Interviewer: What surface does this minibinder cover on the type 1 fimbrial protein from Pseudomonas?

The target sequence is: MKRILALCTLGLACSSAMANTGVINFEGTVTDGGTCPISIVNPGGSPLPMINFGDFQAKDYASAGLQTAKKRFVLSIDPATCASMPSDTTVTFNANYPDPSGKLYGLQTGVGYSEGFAIAIYDASGAQLDPGTPSASYTLDPAKPTEMNFNTNLHTTKKVTEGTIASSVSFTVAIP

The starting binder is: QAARNAQQQYKIFFFARVDQKDYFKENGVSEEEMEEMERRMEENERELEERARRYMEEQRRRQ

Backbone model:
Amino acid sequence: MKRILALCTLGLACSSAMANTGVINFEGTVTDGGTCPISIVNPGGSPLPMINFGDFQAKDYASAGLQTAKKRFVLSIDPATCASMPSDTTVTFNANYPDPSGKLYGLQTGVGYSEGFAIAIYDASGAQLDPGTPSASYTLDPAKPTEMNFNTNLHTTKKVTEGTIASSVSFTVAIP
Amino acid sequence: QAARNAQQQYKIFFFARVDQKDYFKENGVSEEEMEEMERRMEENERELEERARRYMEEQRRRQ
Repeated sequence: MKRILALCTLGLACSSAMANTGVINFEGTVTDGGTCPISIVNPGGSPLPMINFGDFQAKDYASAGLQTAKKRFVLSIDPATCASMPSDTTVTFNANYPDPSGKLYGLQTGVGYSEGFAIAIYDASGAQLDPGTPSASYTLDPAKPTEMNFNTNLHTTKKVTEGTIASSVSFTVAIP
Repeated sequence: QAARNAQQQYKIFFFARVDQKDYFKENGVSEEEMEEMERRMEENERELEERARRYMEEQRRRQ
């Protein structure tokens, strides 16, 4: 009887998928055809609310020039929800926490936060994407959702210290 | 035609933990100190999740 209420609590956590629309600014957009929502998803379409690289030991990342294993993420665009979808597009990422190299995406700093890592992002061609540099072109399918594949990992820029890694990266998709 | 000059902007969140637990045990850091460090990292994770959730809700209300 009351055991079903626990499923409702789990369902609230699952409903965070609606919070993952990725659409951040429609107030300046002038279209009667709506918007072009971009979904951030795992391969195969399940919602990806946050990329978690997992747990690391600082002793394993004691110098600059090291990298973690890559994780894949997908930006999905659906022709059914995008009235002005182009035949191809590019994606541009921008750092919310700048890294001095201009090639990586920095991390939140402060008490309890790790230092020594920065985020790298790669497009489907395998090219590493500097902040502000458009990706290689993705061909968009006019009949079904397109999964635009990306990879990401952490690069060391110096000896890594214990703590939390937290960051965000902004992106735009080139929609006319 | 503001839409032609504006790009829709999105945000994606990243998380990880970096630990020195084995090193600390070998160098005499107490179990209690290590547990406190772990609690702090869990707190930071929950704070980021809440920030990400509020961000997505805020964006939905503006749609």

Designer: It covers a largely hydrophobic groove. Binder residues 11 to 19 form a strand that pairs its backbone with the target along both edges, around I51 to A58 and G163 to V169, while a long binder helix lies alongside. All structures and binding effects here come from computation, not measurement.

Interviewer: Would the binder hold on more firmly with E57R?

Designer: No, about as firmly, the prediction says. Neither glutamate nor arginine at this helix position keeps contact with the target, which probably explains the indifference to charge. The starting design remains the running best.

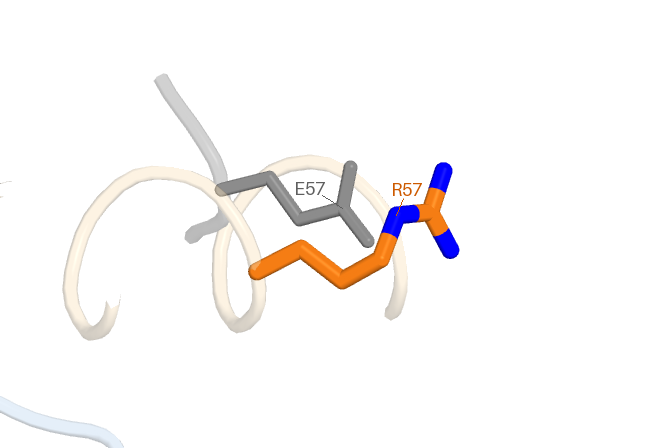
E57R, with the old side chain gray and the new one orange; target residues, otherwise blue, are too distant to appear. Each close-up shows one of several predicted models, with close polar atoms joined by dashes; the text goes by what most predictions agree on, which may be fewer bonds.

Interviewer: Any binding benefit from Q7M/E57Q?

Designer: No predicted benefit or harm, so neither is kept. Binder loop residue Q7 rests against target T172, whereas methionine only grazes target I24. Position 57 still has no lasting contact.

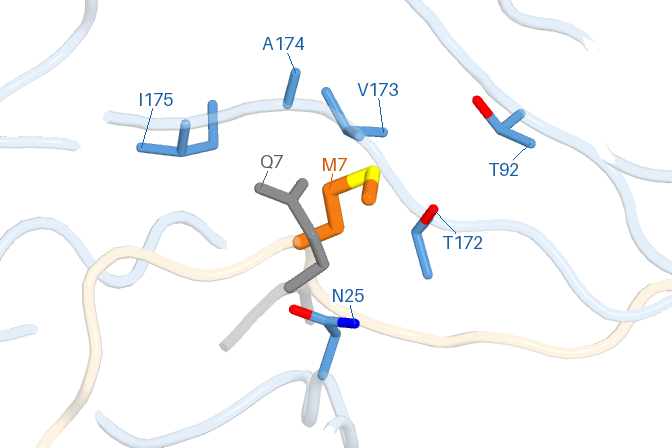
Q7M, with target N25, T92 and T172 to I175.

Interviewer: Does binding rise after A16Y?

Designer: No, predicted binding falls sharply. The binder's alanine fits against target F53, F56 and I165, and the tyrosine variant cannot be placed reliably. That pocket probably lacks room for an aromatic ring.

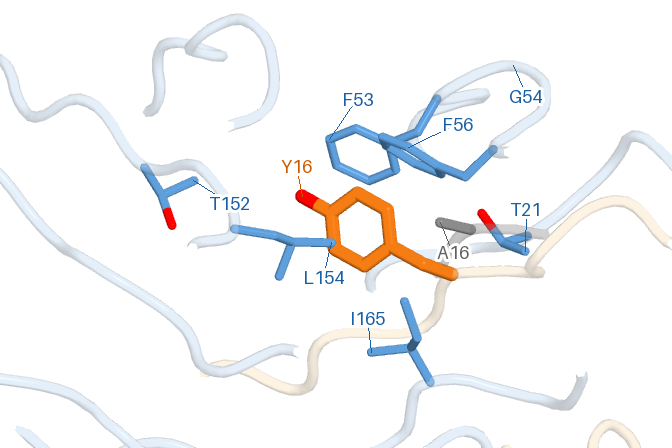
A16Y among target F53, F56, L154 and I165.

Interviewer: Would D19E give a firmer hold?

Designer: No, the modelled hold is about the same, and aspartate stays. Both residues make backbone hydrogen bonds to target F56 and A58, which need no particular side chain. Glutamate brings its negative charge near target D55, without evident net cost.

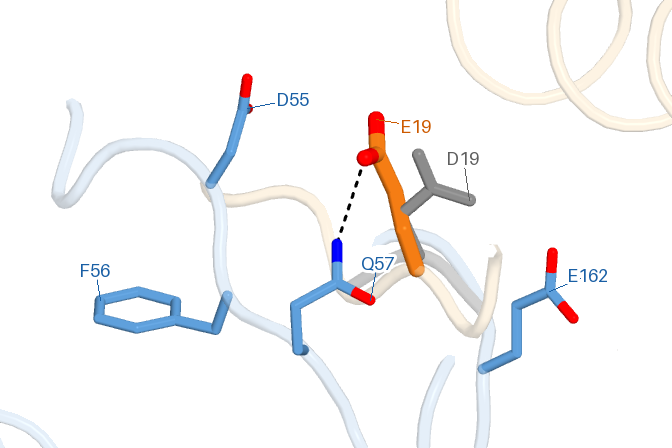
D19E beside target D55, F56, Q57 and E162.

Interviewer: Is anything gained from Q7G?

Designer: No gain or loss in binding is predicted, so glutamine stays. Glycine gives up the contact with target T172 and the binder shifts, its F15 meeting target N52 and its I12 losing packing against target V169. Position 7's side chain seems dispensable.

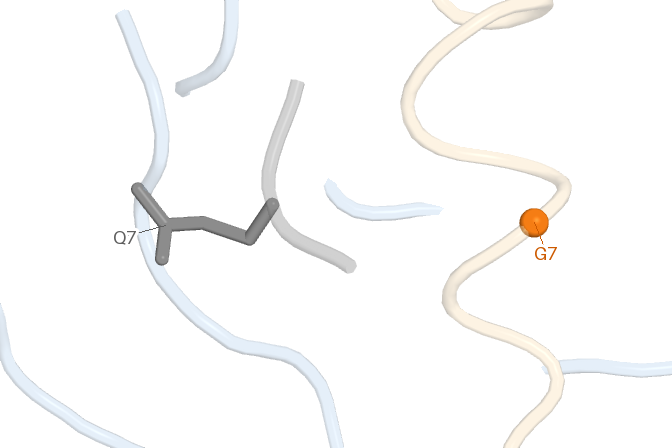
Q7G, with the old binder laid onto the new pose and no target residue close enough to draw.

Interviewer: Does binding go up with F15L?

Designer: Yes, predicted binding rises, and this becomes the running best. Leucine keeps phenylalanine's contact with target M50 and its backbone bonds to I51 and F53, but touches target N52 instead of T164. The binder shifts: its R51 gains a hydrogen bond to target Y97 and its M56 reaches target I24 and N25, while its E49 leaves target M50. The smaller side chain may let the helix settle better.

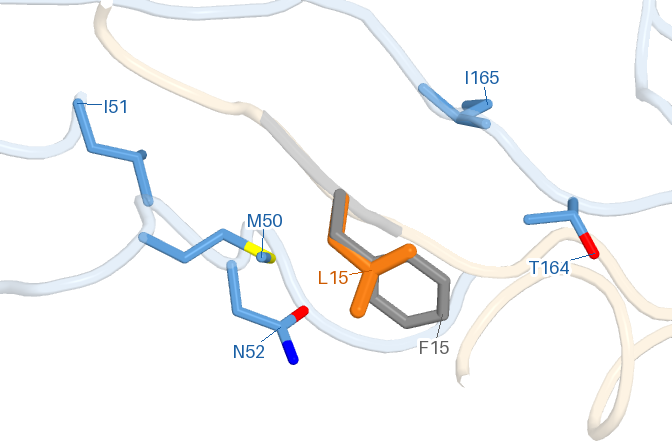
F15L with target M50, I51, N52 and T164.

Interviewer: With L15 in place, would Q20K/R51S tighten the grip?

Designer: No, the computed grip is weaker. Lysine keeps glutamine's contacts with target A58 and E162, but serine loses arginine's hydrogen bonds to target Y97 and Q108. That loss is the likelier cause, though the pairing leaves it unproven.

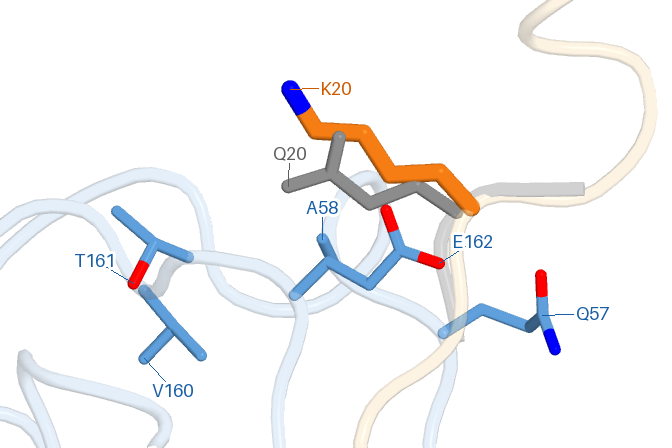
Q20K near target Q57, A58 and E162.

Interviewer: Any benefit from R17V?

Designer: None, it is a large predicted liability. The binder's arginine lies against target D55 while its backbone bonds to target G54 and F56. With valine, no dependable binding arrangement emerges, even though valine generally suits strands.

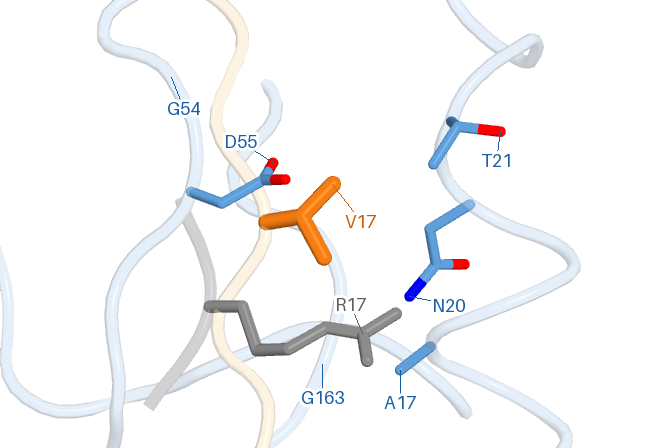
R17V with target G54, D55 and G163.

Interviewer: Does F14V raise binding?

Designer: No, predicted binding drops steeply, and the binder's placement becomes uncertain. Its phenylalanine sits among target I51, F53, I119, T152, S167 and V169. Valine is hydrophobic too, but probably too short to fill that space.

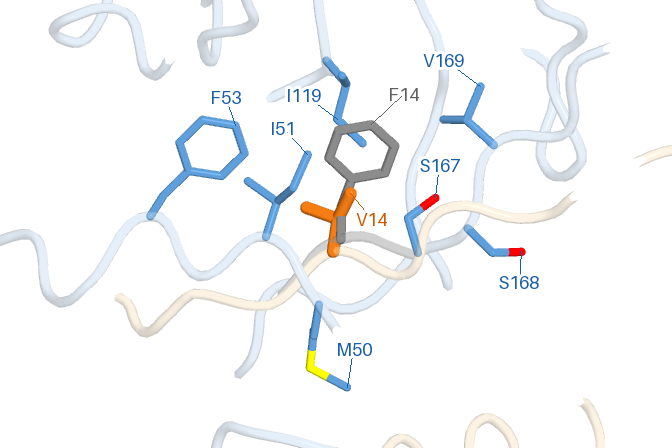
F14V among target I51, F53, I119 and V169.

Interviewer: Would K11R/A16E hold the target more firmly?

Designer: No, far less firmly in the prediction, with no trustworthy bound structure. Binder K11 only brushes the target, whereas A16 faces target F53, F56 and I165. Burying a larger, charged side chain there is plausibly costly, but this variant cannot separate the changes.

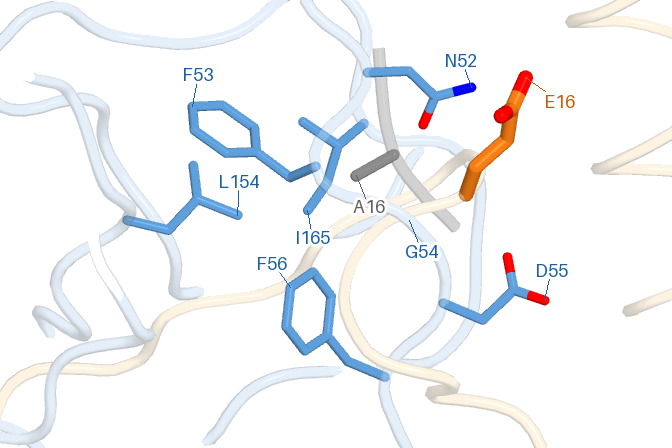
A16E laid onto the earlier design's pose, with target F53, F56, L154 and I165.

Interviewer: Does R17S bring any benefit?

Designer: None, the predicted penalty is large, and again the binder has no reliable placement. Small polar serine fares like hydrophobic valine, suggesting that arginine's length or positive charge matters beside the target's acidic D55.

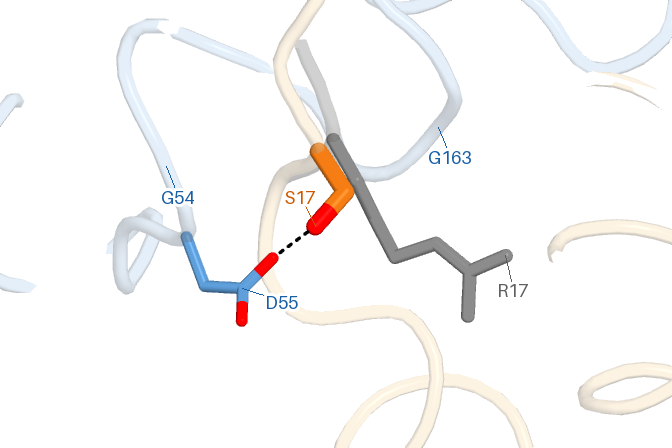
R17S beside target G54, D55 and G163.

Interviewer: Does binding rise after A3T/Y10P?

Designer: Yes, it is predicted to rise, and both changes join the running best. Position 3 has no stable contact either way. Proline gives up tyrosine's hydrogen bond to the target's C36 backbone and its contact with I38, keeps the packing and backbone bond with target F171, and adds target F26. Binder Q63 also gains a hydrogen bond to the backbone of target N25. Proline may steady the loop, but neither change can be credited alone.

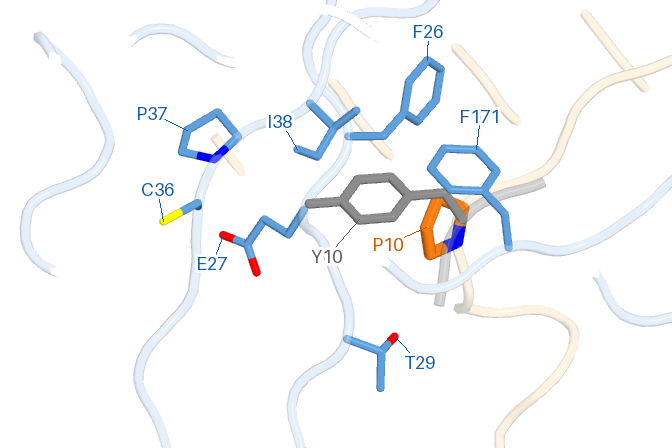
Y10P with target F26, C36, I38 and F171.

Interviewer: Would F24H/Y55K make the hold firmer?

Designer: No, the modelled hold is far weaker. Histidine keeps phenylalanine's contact with target E162 and adds a hydrogen bond to it. Lysine, however, loses tyrosine's packing against target F26, and binder P10 loses that ring too. Uncovering F26 may be the cost, though either change could contribute.

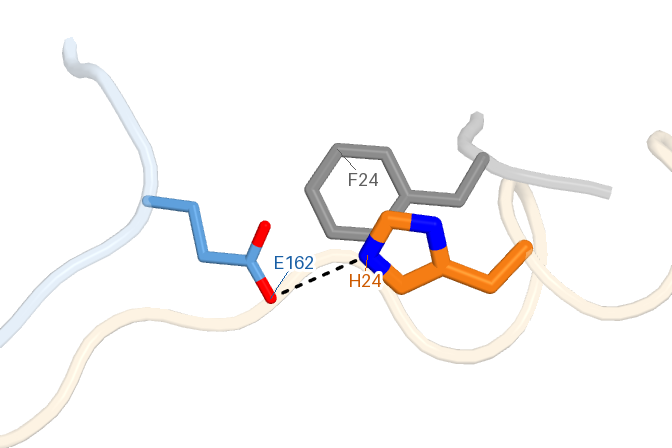
F24H beside target E162.

Interviewer: Any binding benefit from N44A?

Designer: None, it is a major predicted liability. Alanine still touches target Y113 and T164, but cannot make asparagine's hydrogen bonds to the backbone of target V111 and G112. Those bonds probably fasten the helix to this loop.

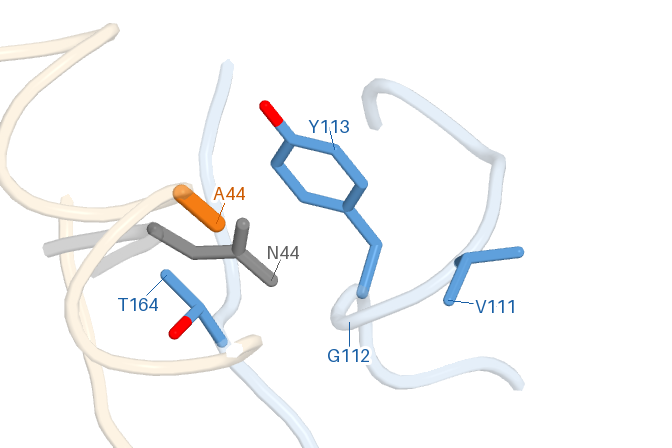
N44A with target V111, G112, Y113 and T164.

Interviewer: Does binding increase with K11R alone?

Designer: No, predicted binding falls. Both side chains skim the same target residues, including N96 and S168, and binder F14 loses packing against target S167, so the contacts explain little. The milder drop hints that A16E contributed heavily to the earlier pair's result.

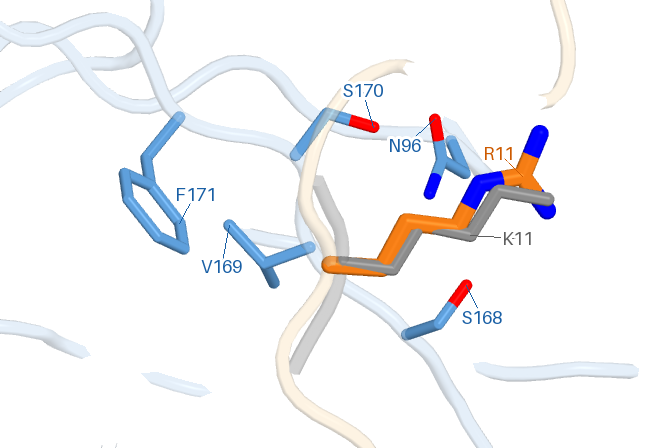
K11R near target N96 and S168 to F171.

Interviewer: Would the binder hold more firmly with Q20N?

Designer: Yes, more firmly by prediction, making this the running best. The shorter amide, just past the binder's strand, stays against target A58 and lets go of target E162. The contacts don't show why that helps.

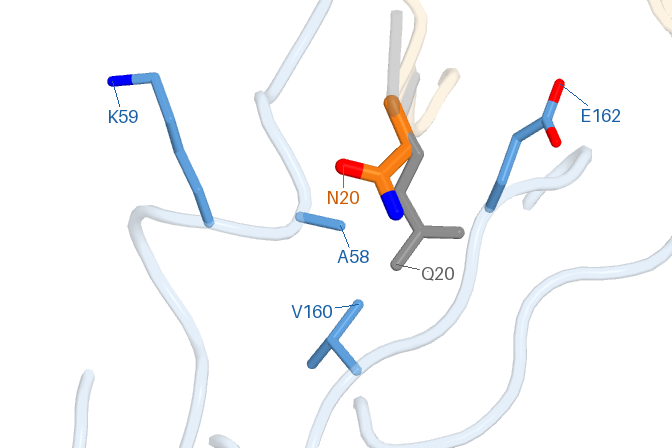
Q20N with target A58, K59, V160 and E162.

Interviewer: With N20 in place, is there any benefit from N44A?

Designer: None, it remains a predicted liability. Contact with target Y113 and T164 survives, but the bonds to target V111 and G112 vanish again. Binder Q59 and Q63 also lose target F26 and N25, respectively.

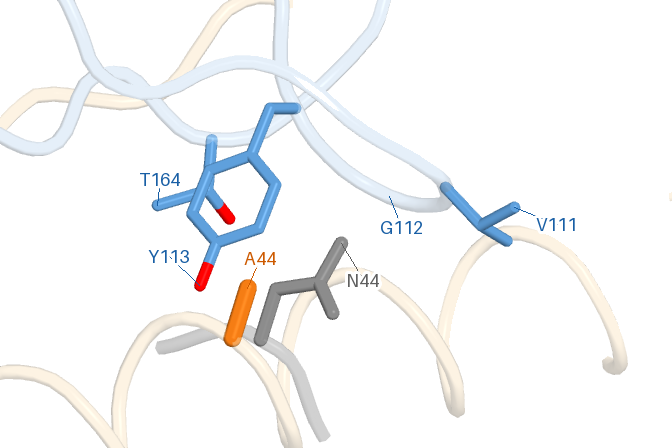
N44A beside target V111, G112, Y113 and T164.

Interviewer: Does binding rise after D22E/N44A?

Designer: No, computed binding falls. Binder position 22 has no lasting target contact with either acid, and alanine forfeits the same hydrogen bonds. The result resembles N44A alone, with no sign that D22E compensates.

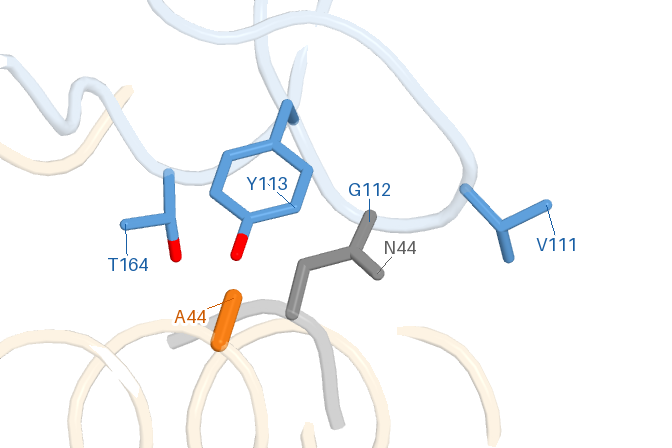
N44A in the paired variant, with target V111, G112, Y113 and T164.

Interviewer: Which design comes out best overall?

Designer: The one carrying A3T/Y10P/F15L/Q20N, which is confidently modelled and predicted to bind far better than the start.

Its sequence is: QATRNAQQQPKIFFLARVDNKDYFKENGVSEEEMEEMERRMEENERELEERARRYMEEQRRRQ

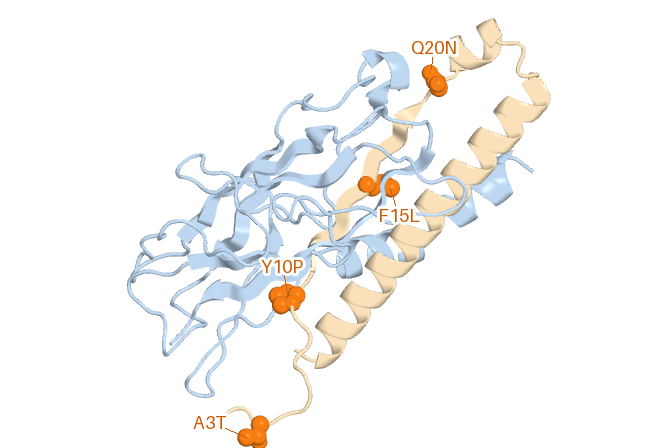
The final complex, target pale blue and binder pale orange, with side chains that differ from the start as orange spheres.

Interviewer: So what does this target want from a binder?

Designer: The predictions favor a strand hydrogen-bonded to both edges of the groove, with hydrophobic side chains sized to fit. On the binder, that means bulky F14, tiny A16 and leucine over phenylalanine at 15, flanked by I12 and V18, which are unchanged throughout. They also favor lysine at 11, arginine at 17 and asparagine at 20.

On the binder's helix, N44 should keep its bonds to the target backbone. Less certainly, since the evidence comes from paired changes, R51 should reach target Q108, and Y55 and the loop's P10 should cover target F26. Binder positions 7 and 57 look tolerant. The predictions argue against adding bulk or charge at 16, shrinking 14 or 17, and removing the amide at 44.